Target, cytidine deaminase from Bacillota: MATTELIDLAVQASKNAYVPYSHFPIGAVLVAKDGRVFTGVNVENASFGLTNCGERTAIFKAVSEGALDFEELIVYGETEKPISPCGACRQVMAEFFAEDLKVTLVAKDKSTVVMTVKELLPYSFTDLT

Starting binder, an 83-residue minibinder: QSYLEAMLYELEERIFEAQDYVDENYDLEDPETKRIKRELREILEKRFRLMFMLMRGMIPDYETEEKIYEIEEELREVVRRIQ

Co-folded model of the target and the binder:
Amino acid sequence: MATTELIDLAVQASKNAYVPYSHFPIGAVLVAKDGRVFTGVNVENASFGLTNCGERTAIFKAVSEGALDFEELIVYGETEKPISPCGACRQVMAEFFAEDLKVTLVAKDKSTVVMTVKELLPYSFTDLT
Amino acid sequence: QSYLEAMLYELEERIFEAQDYVDENYDLEDPETKRIKRELREILEKRFRLMFMLMRGMIPDYETEEKIYEIEEELREVVRRIQ
């Protein structure tokens, strides 16, 4: 699937976000090497610690369905600059993604920054042990 | 996690305590009670958005700390009125 099609899918997914507290929808699209595509959106809770970000929603959905090998991740947020993954999401990426997996961060005007998982995690917990 | 995250989680606890106090001690059909609950919800949303922005790198630490103190002041003013 072309990158522009994956971005459009992330945008459409974000419309399903449950964001009554932030009012800030995030849409994520995770592509497995077997061709499966998993969407995720942020699902908020009044208690912030129980909130699940869009990136983790897509990852946990994929893993729960048996996908463990991934091609790329797209993350869309309606932001002026391409949206940045939070530290918790970066740590979950370190658990399940190859270091060279491409993460495309997408702003509201659909401008992008492409980073690898390694570039997102210069001092991950795995590097500190 | 940072000390700012710890402050924000502690603030969340205090907001929940205020909401529980109102729910347990006030007439929920009273218009004044409803206004207080809207104020507490607005404070919770401000705190939530601040945590969201901090976690996504959308706001510097010094500005986050300033906004925490502002939200704490708003909460103290509401808490004073419900005791």

The site is mostly loops, including the target's P20 to F24, A46 and S47, and I83 to C86, along with I26 on a strand and F48 and E55 in helices. The binder meets it with its first two helices and the loop that follows them. Both chains start with a Y21 and an F48, so watch whose is whose.

Every structure and binding outcome here is computed, with no experimental measurement behind it. Each design makes replacements in the parent sequence, meaning the best binder so far, and is compared with it.

## Design 1: R47M and M55Q

Q: If we make R47M and M55Q, do we lose affinity?

A: No, we are predicted to gain it, and both carry forward. On helix 2, R47 only grazed the target's F48 and M47 makes no lasting contact, while Q55 rests against that ring as M55 did. The benefit may be indirect, since the binder's L44 now reaches the target's Y21, and its M58 the target's T79.

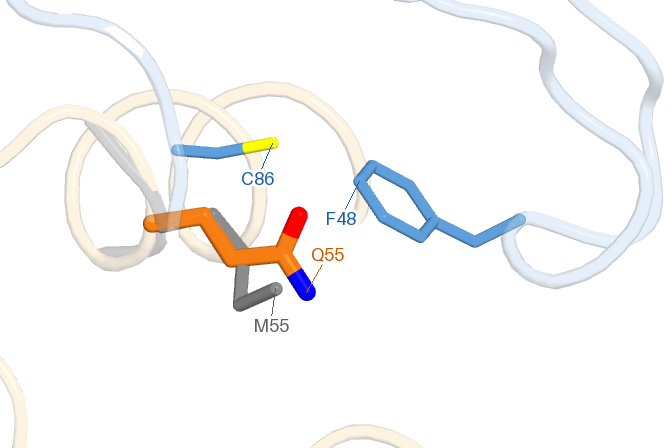
M55Q near the target's F48 and C86, with the old side chain gray, the new one orange and target residues blue. Each close-up shows one of several predicted models, with close polar atoms joined by dashes; the text goes by what most predictions agree on, which may be fewer bonds.

## Design 2: R41D and M53V

Q: Should I prioritize R41D with M53V when choosing binders to make?

A: No, predicted binding falls. R41, on helix 2, lay against the target's Y21, and aspartate is probably too short to do the same. V53 settles against the target's F24, which M53 only brushed, but the binder's E12 and L44 each lose a contact.

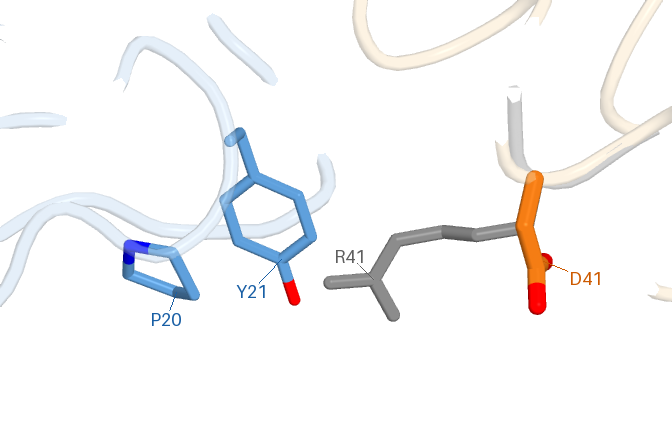
R41D beside the target's P20 and Y21.

## Design 3: E45L and Q55Y

Q: Does E45L with Q55Y favour binding or disfavour it?

A: It strongly disfavours it in the model. E45, on helix 2, both leaned on the target's Y21 and hydrogen-bonded to its H23. Leucine manages only the first job, and the binder's R41 and L44 leave that tyrosine. This may outweigh Y55 reaching the target's C86 as well as its F48.

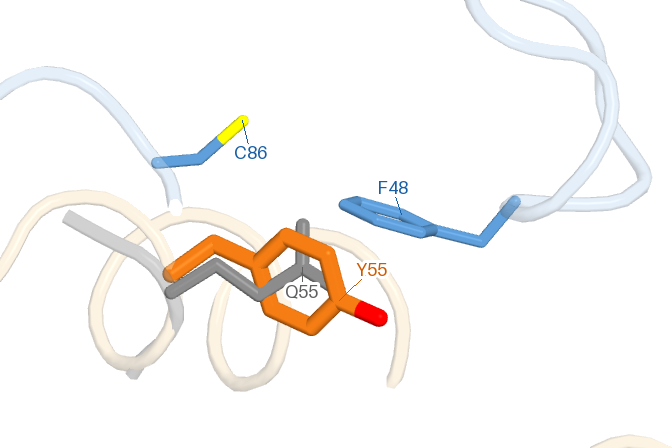
Q55Y with the target's F48 and C86.

## Design 4: F16V and R49M

Q: Real talk, are F16V and R49M bad news for binding?

A: Yes, predicted binding suffers. F16, on helix 1, covered the target's A46 and S47, which the shorter valine seems unable to reach. On helix 2, M49 trades arginine's contact with the target's S22 for one with F24. Either change could be the cost.

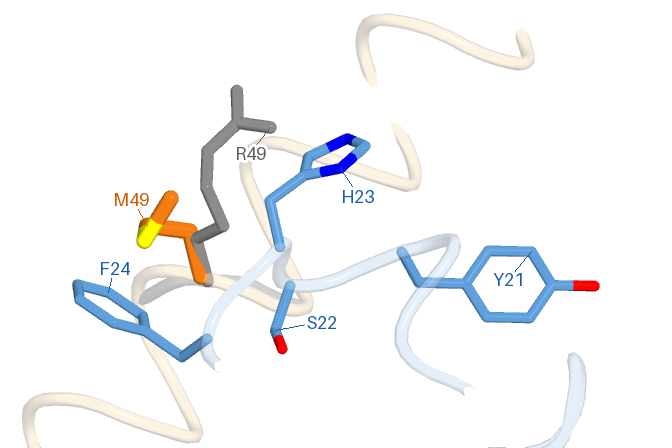
R49M along the target's Y21, S22, H23 and F24.

## Design 5: R49T and R56F

Q: My colleague thinks the variant with R49T and R56F binds more poorly than the parent sequence. Is that true?

A: Yes, the prediction backs your colleague by a wide margin. R56, at the end of helix 2, formed a salt bridge with the target's E55 and a hydrogen bond to its S84 backbone. Phenylalanine stays against the target's I83 and P85 but can make neither bond, a likely reason for the drop. T49 gives up the target's S22 for a hydrogen bond to its Y21 backbone.

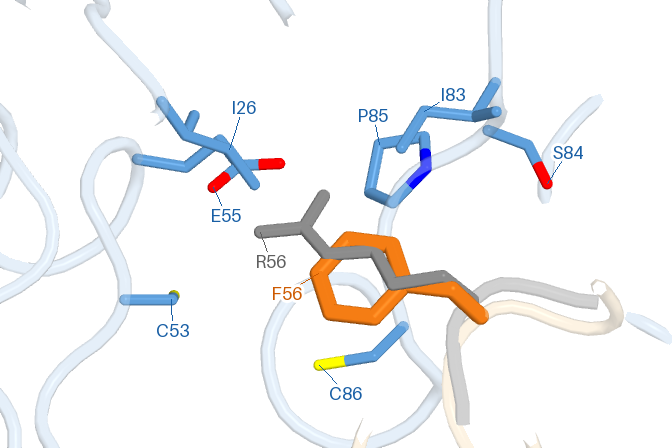
R56F among the target's I26, E55 and I83 to C86.

## Design 6: E12N and F48A

Q: Do E12N and F48A cost us affinity?

A: No, computed affinity rises, and both join the parent sequence. On helix 1, E12 hydrogen-bonded to the backbone of the target's F48. Asparagine, whose amide both donates and accepts, keeps that bond and adds one to the target's A46 backbone.

On helix 2, A48 still touches the target's Y21, S22 and F48, though no longer its E44. Removing the ring may let the helix seat better: the binder's L44 and M47 now meet the target's F48, while M51 and Q55 leave it.

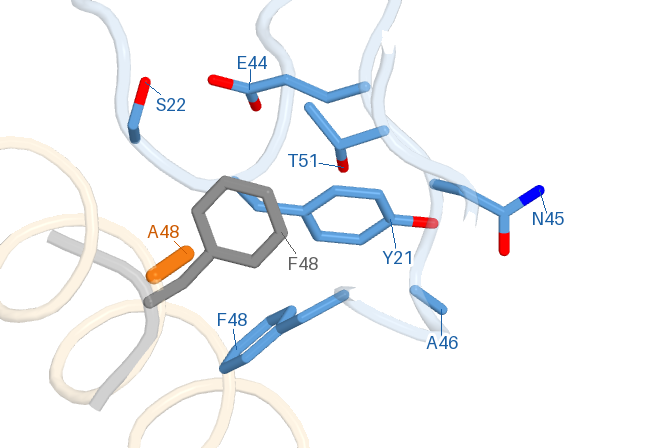
F48A facing target residues including Y21, S22, E44 and F48.

## Design 7: F16Y and E45R

Q: Should F16Y with E45R be a priority to make?

A: No, binding is expected to fall. Tyrosine adds only a hydroxyl, yet Y16 loses the target's A46 and S47, so length alone is not enough here. R45 reverses the charge, drops the hydrogen bond to the target's H23 and merely skims that loop.

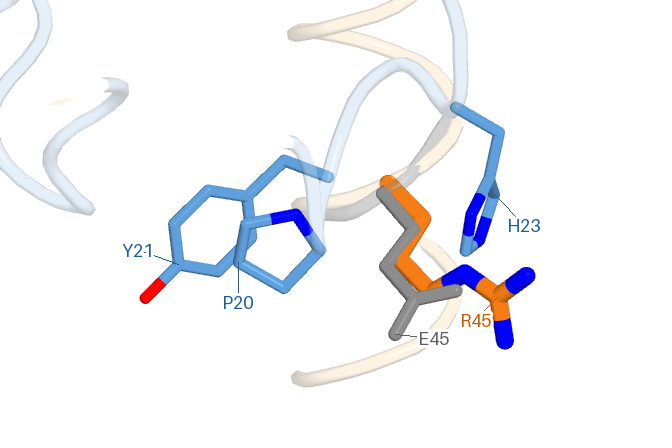
E45R beside the target's P20, Y21 and H23.

## Design 8: E45F and M47D

Q: Do E45F and M47D work for binding or against it?

A: Heavily against it, as modelled. F45 lies against the target's P20 and Y21 but cannot hydrogen-bond to H23, and the binder's R41 loses its hold on that tyrosine. D47 still touches the target's F48, but a carboxylate is probably a poorer partner for the ring than methionine.

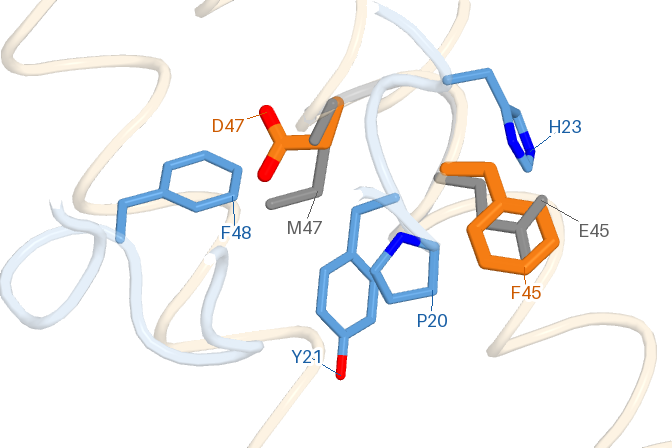
E45F and M47D with the target's P20, Y21, H23 and F48.

## Design 9: E45A, M47F and F52Y

Q: Honestly, is combining E45A, M47F and F52Y bad news?

A: Yes, predicted binding suffers badly. A45 loses the target's H23 and hardly reaches its Y21, while F47 keeps methionine's contact with the target's F48. F52, on helix 2, sat among the target's hydrophobic F24, I26 and I83. Y52 leaves I83 and hydrogen-bonds to the target's N42 and E44. Those bonds do not rescue the design, though the loss at position 45 could mask a benefit.

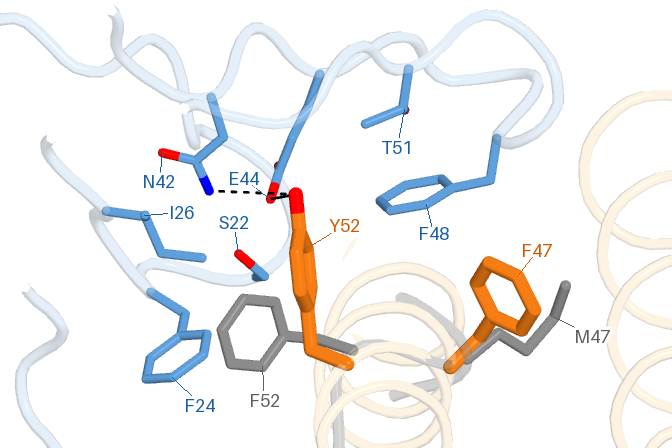
F52Y and M47F near the target's F24, I26, N42, E44 and F48.

## Design 10: F16L, Y21R and I71L

Q: Is my colleague right that F16L, Y21R and I71L together weaken binding?

A: No, this variant is predicted to bind more strongly, and all three carry forward. L16 keeps phenylalanine's contacts with the target's A46 and S47, and the binder's Y9 gains one with the target's G49. Binder positions 21 (helix 1) and 71 (helix 3) stay off the interface before and after. The contacts do not clearly explain the gain, so no single replacement gets the credit.

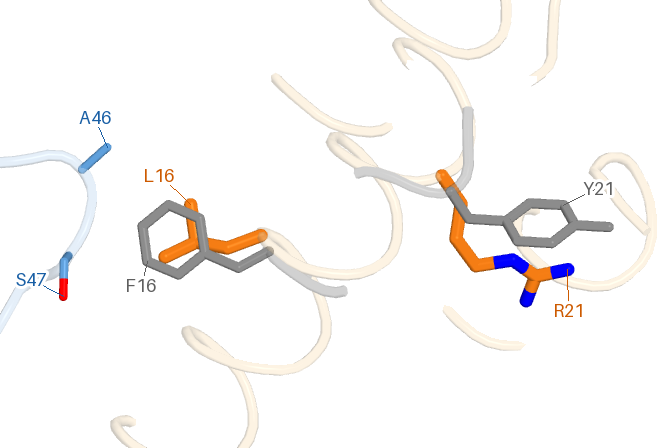
F16L and Y21R on the binder, with the target's A46 and S47.

## Design 11: R41Y and A48N

Q: If we make R41Y and A48N, do we give up affinity?

A: Yes, modelled affinity falls. Y41 reproduces arginine's contact with the target's Y21 and its hydrogen bond to the P20 backbone. N48 keeps the target's Y21 and S22 but loses its F48. That casts suspicion on asparagine, which may be too large or polar for alanine's spot.

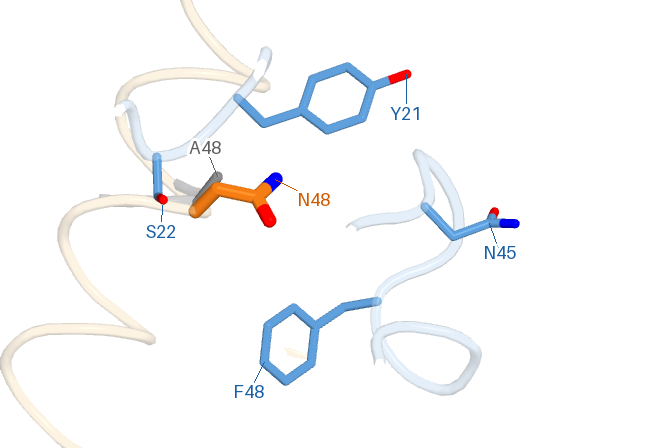
A48N among the target's Y21, S22, N45 and F48.

## Design 12: N12E, A48F and Q55M

Q: Should I prioritize N12E, A48F and Q55M together?

A: No, predicted binding falls sharply. All three restore starting residues. E12 loses the hydrogen bond to the target's A46 backbone, and the binder's L16 comes away from A46 and S47. The ring at position 48 touches more of the target, and M55 regains the target's F48, but the added bulk may be displacing helix 1.

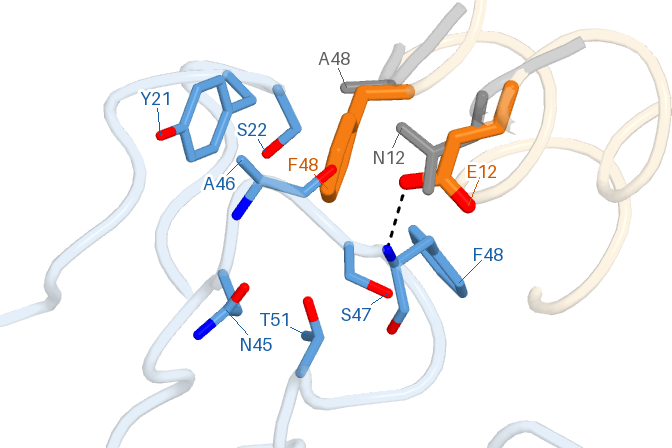
A48F and N12E with the target's Y21, S22 and N45 to F48.

## Design 13: E45V, F52V and R56W

Q: Does the trio E45V, F52V and R56W favour binding?

A: It greatly disfavours it, according to the calculation. V45 loses the hydrogen bond to the target's H23, and the smaller V52 loses the target's I26 and I83. W56 touches both isoleucines but gives up the salt bridge to the target's E55 and the bond to its S84. Hydrophobic contact seems a poor substitute for these polar links.

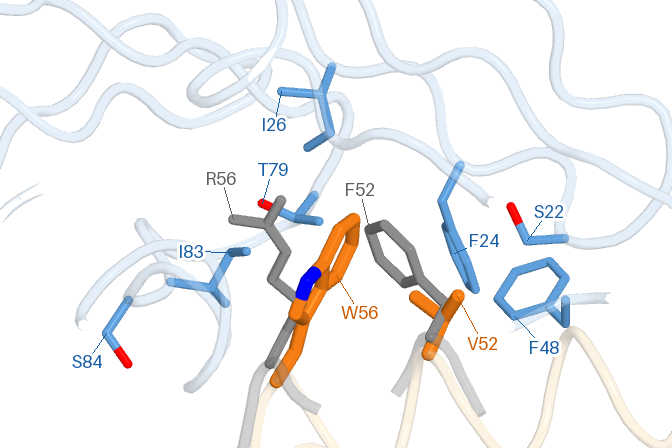
R56W and F52V near the target's F24, I26, I83 and S84.

## Design 14: M7R, K37R and E70R

Q: Straight answer, do M7R, K37R and E70R spell trouble?

A: No, the predicted effect is about neutral, and the parent sequence stays. These positions, one on each helix, have no lasting contact with the target before or after, which probably explains why the extra positive charge matters so little.

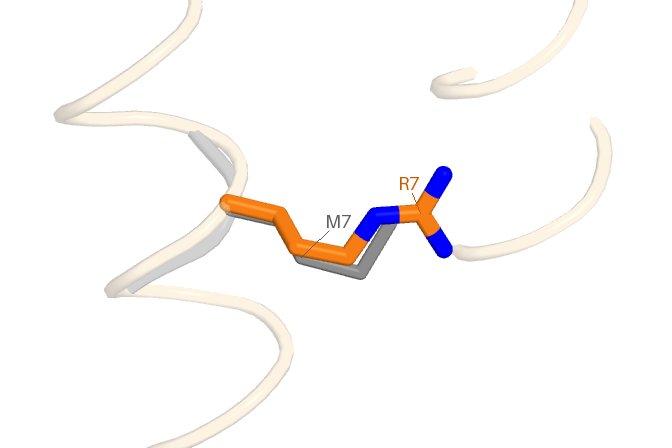
M7R, with no target residue close enough to draw.

## Design 15: N12E and A48F

Q: A colleague expects N12E with A48F to bind more poorly than the parent sequence. Do you agree?

A: Yes, computed binding is much weaker. This repeats design 12 with Q55 left alone, so the pair is enough to cause a large drop. Again the binder's ring at 48 spreads onto the target's E44 and A46, E12 lacks the bond to the A46 backbone, and the binder's L16 loses its contacts. The two replacements' shares remain unseparated.

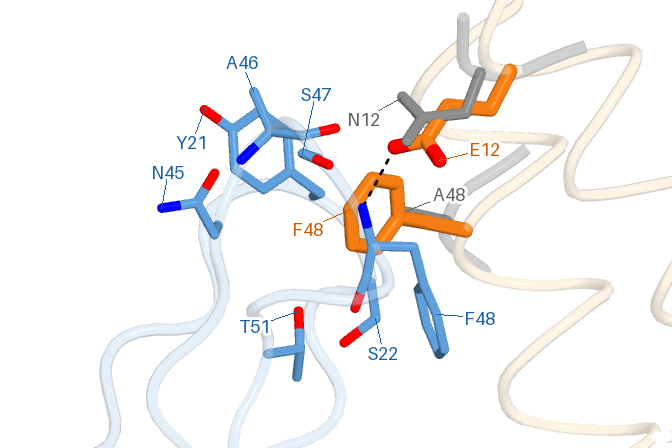
A48F and N12E beside the target's Y21, S22, A46, S47 and F48.

## Design 16: E45K and R56Y

Q: Would we lose affinity with E45K and R56Y?

A: Yes, a great deal in the prediction. K45 stays against the target's Y21 without bonding to H23, and the binder's R41 detaches from that loop. Y56 lies along the target's I83 to C86, but a neutral ring cannot form arginine's salt bridge with the target's E55, and the S84 hydrogen bond goes too.

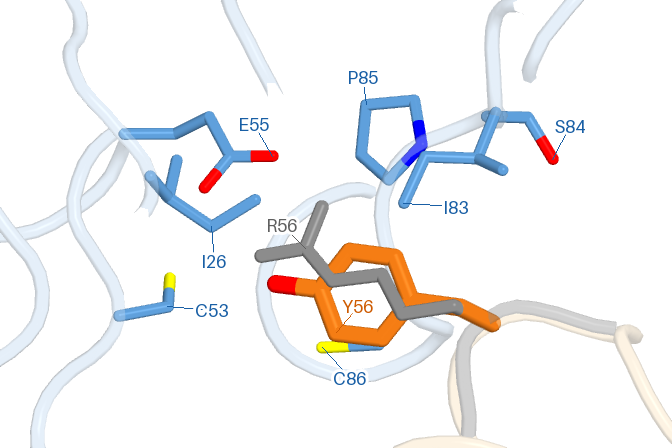
R56Y with the target's E55 and I83 to C86.

## Design 17: E45D and R49D

Q: Do E45D and R49D deserve priority?

A: No, expected binding declines. D45 keeps the charge but is one carbon shorter, and it only brushes the target's Y21 and H23, with no hydrogen bond. Reach appears to matter as well as charge. D49 likewise has only a faint touch on the target's S22, where arginine rested.

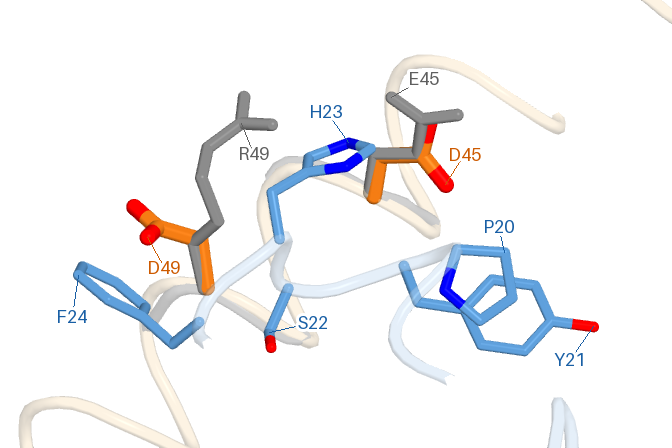
E45D and R49D along the target's P20 to F24.

## What this target wants

The best binder overall is design 10, which carries E12N, F16L, Y21R, R47M, F48A, M55Q and I71L. It is predicted to bind far better than the starting sequence, with a confidently modelled interface.

Final sequence: QSYLEAMLYELNERILEAQDRVDENYDLEDPETKRIKRELREILEKMARLMFMLQRGMIPDYETEEKIYELEEELREVVRRIQ

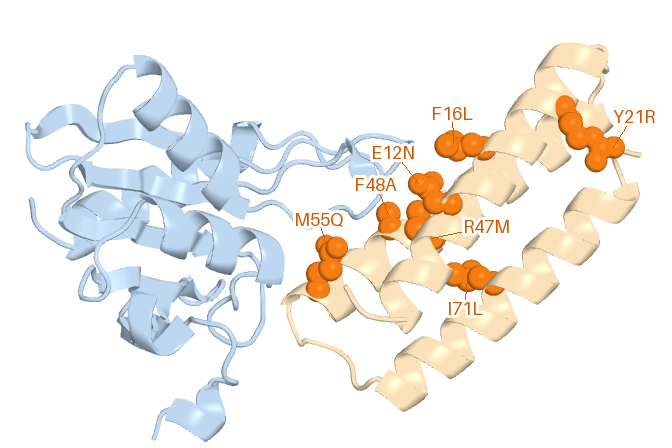
The final complex, with the target pale blue, the binder pale orange and side chains that differ from the start as orange spheres.

The predictions favor keeping two charged residues on the binder: E45, which hydrogen-bonds to the target's H23, and R56, which pairs with the target's E55 and S84 backbone. Every design replacing either fares worse, though always with other replacements alongside.

They also favor the binder's N12 together with A48: an amide for the target's A46 and F48 backbone, and a small side chain where the target's Y21, S22 and F48 converge. Around these, the binder's L16 covers the target's A46 and S47, its Y9 and M47 meet the target's F48, and its F52 lies among the target's F24, I26 and I83. Long side chains at binder positions 41, 44 and 49 line the target's P20 to S22, and M58 reaches the target's F24 and T79.

The modelled results argue against aromatic rings at binder position 56, shortening or replacing E45, valine or tyrosine at 16, and restoring glutamate at 12 with phenylalanine at 48. Touching more of this target appears to count for less than a close fit that preserves its polar bonds.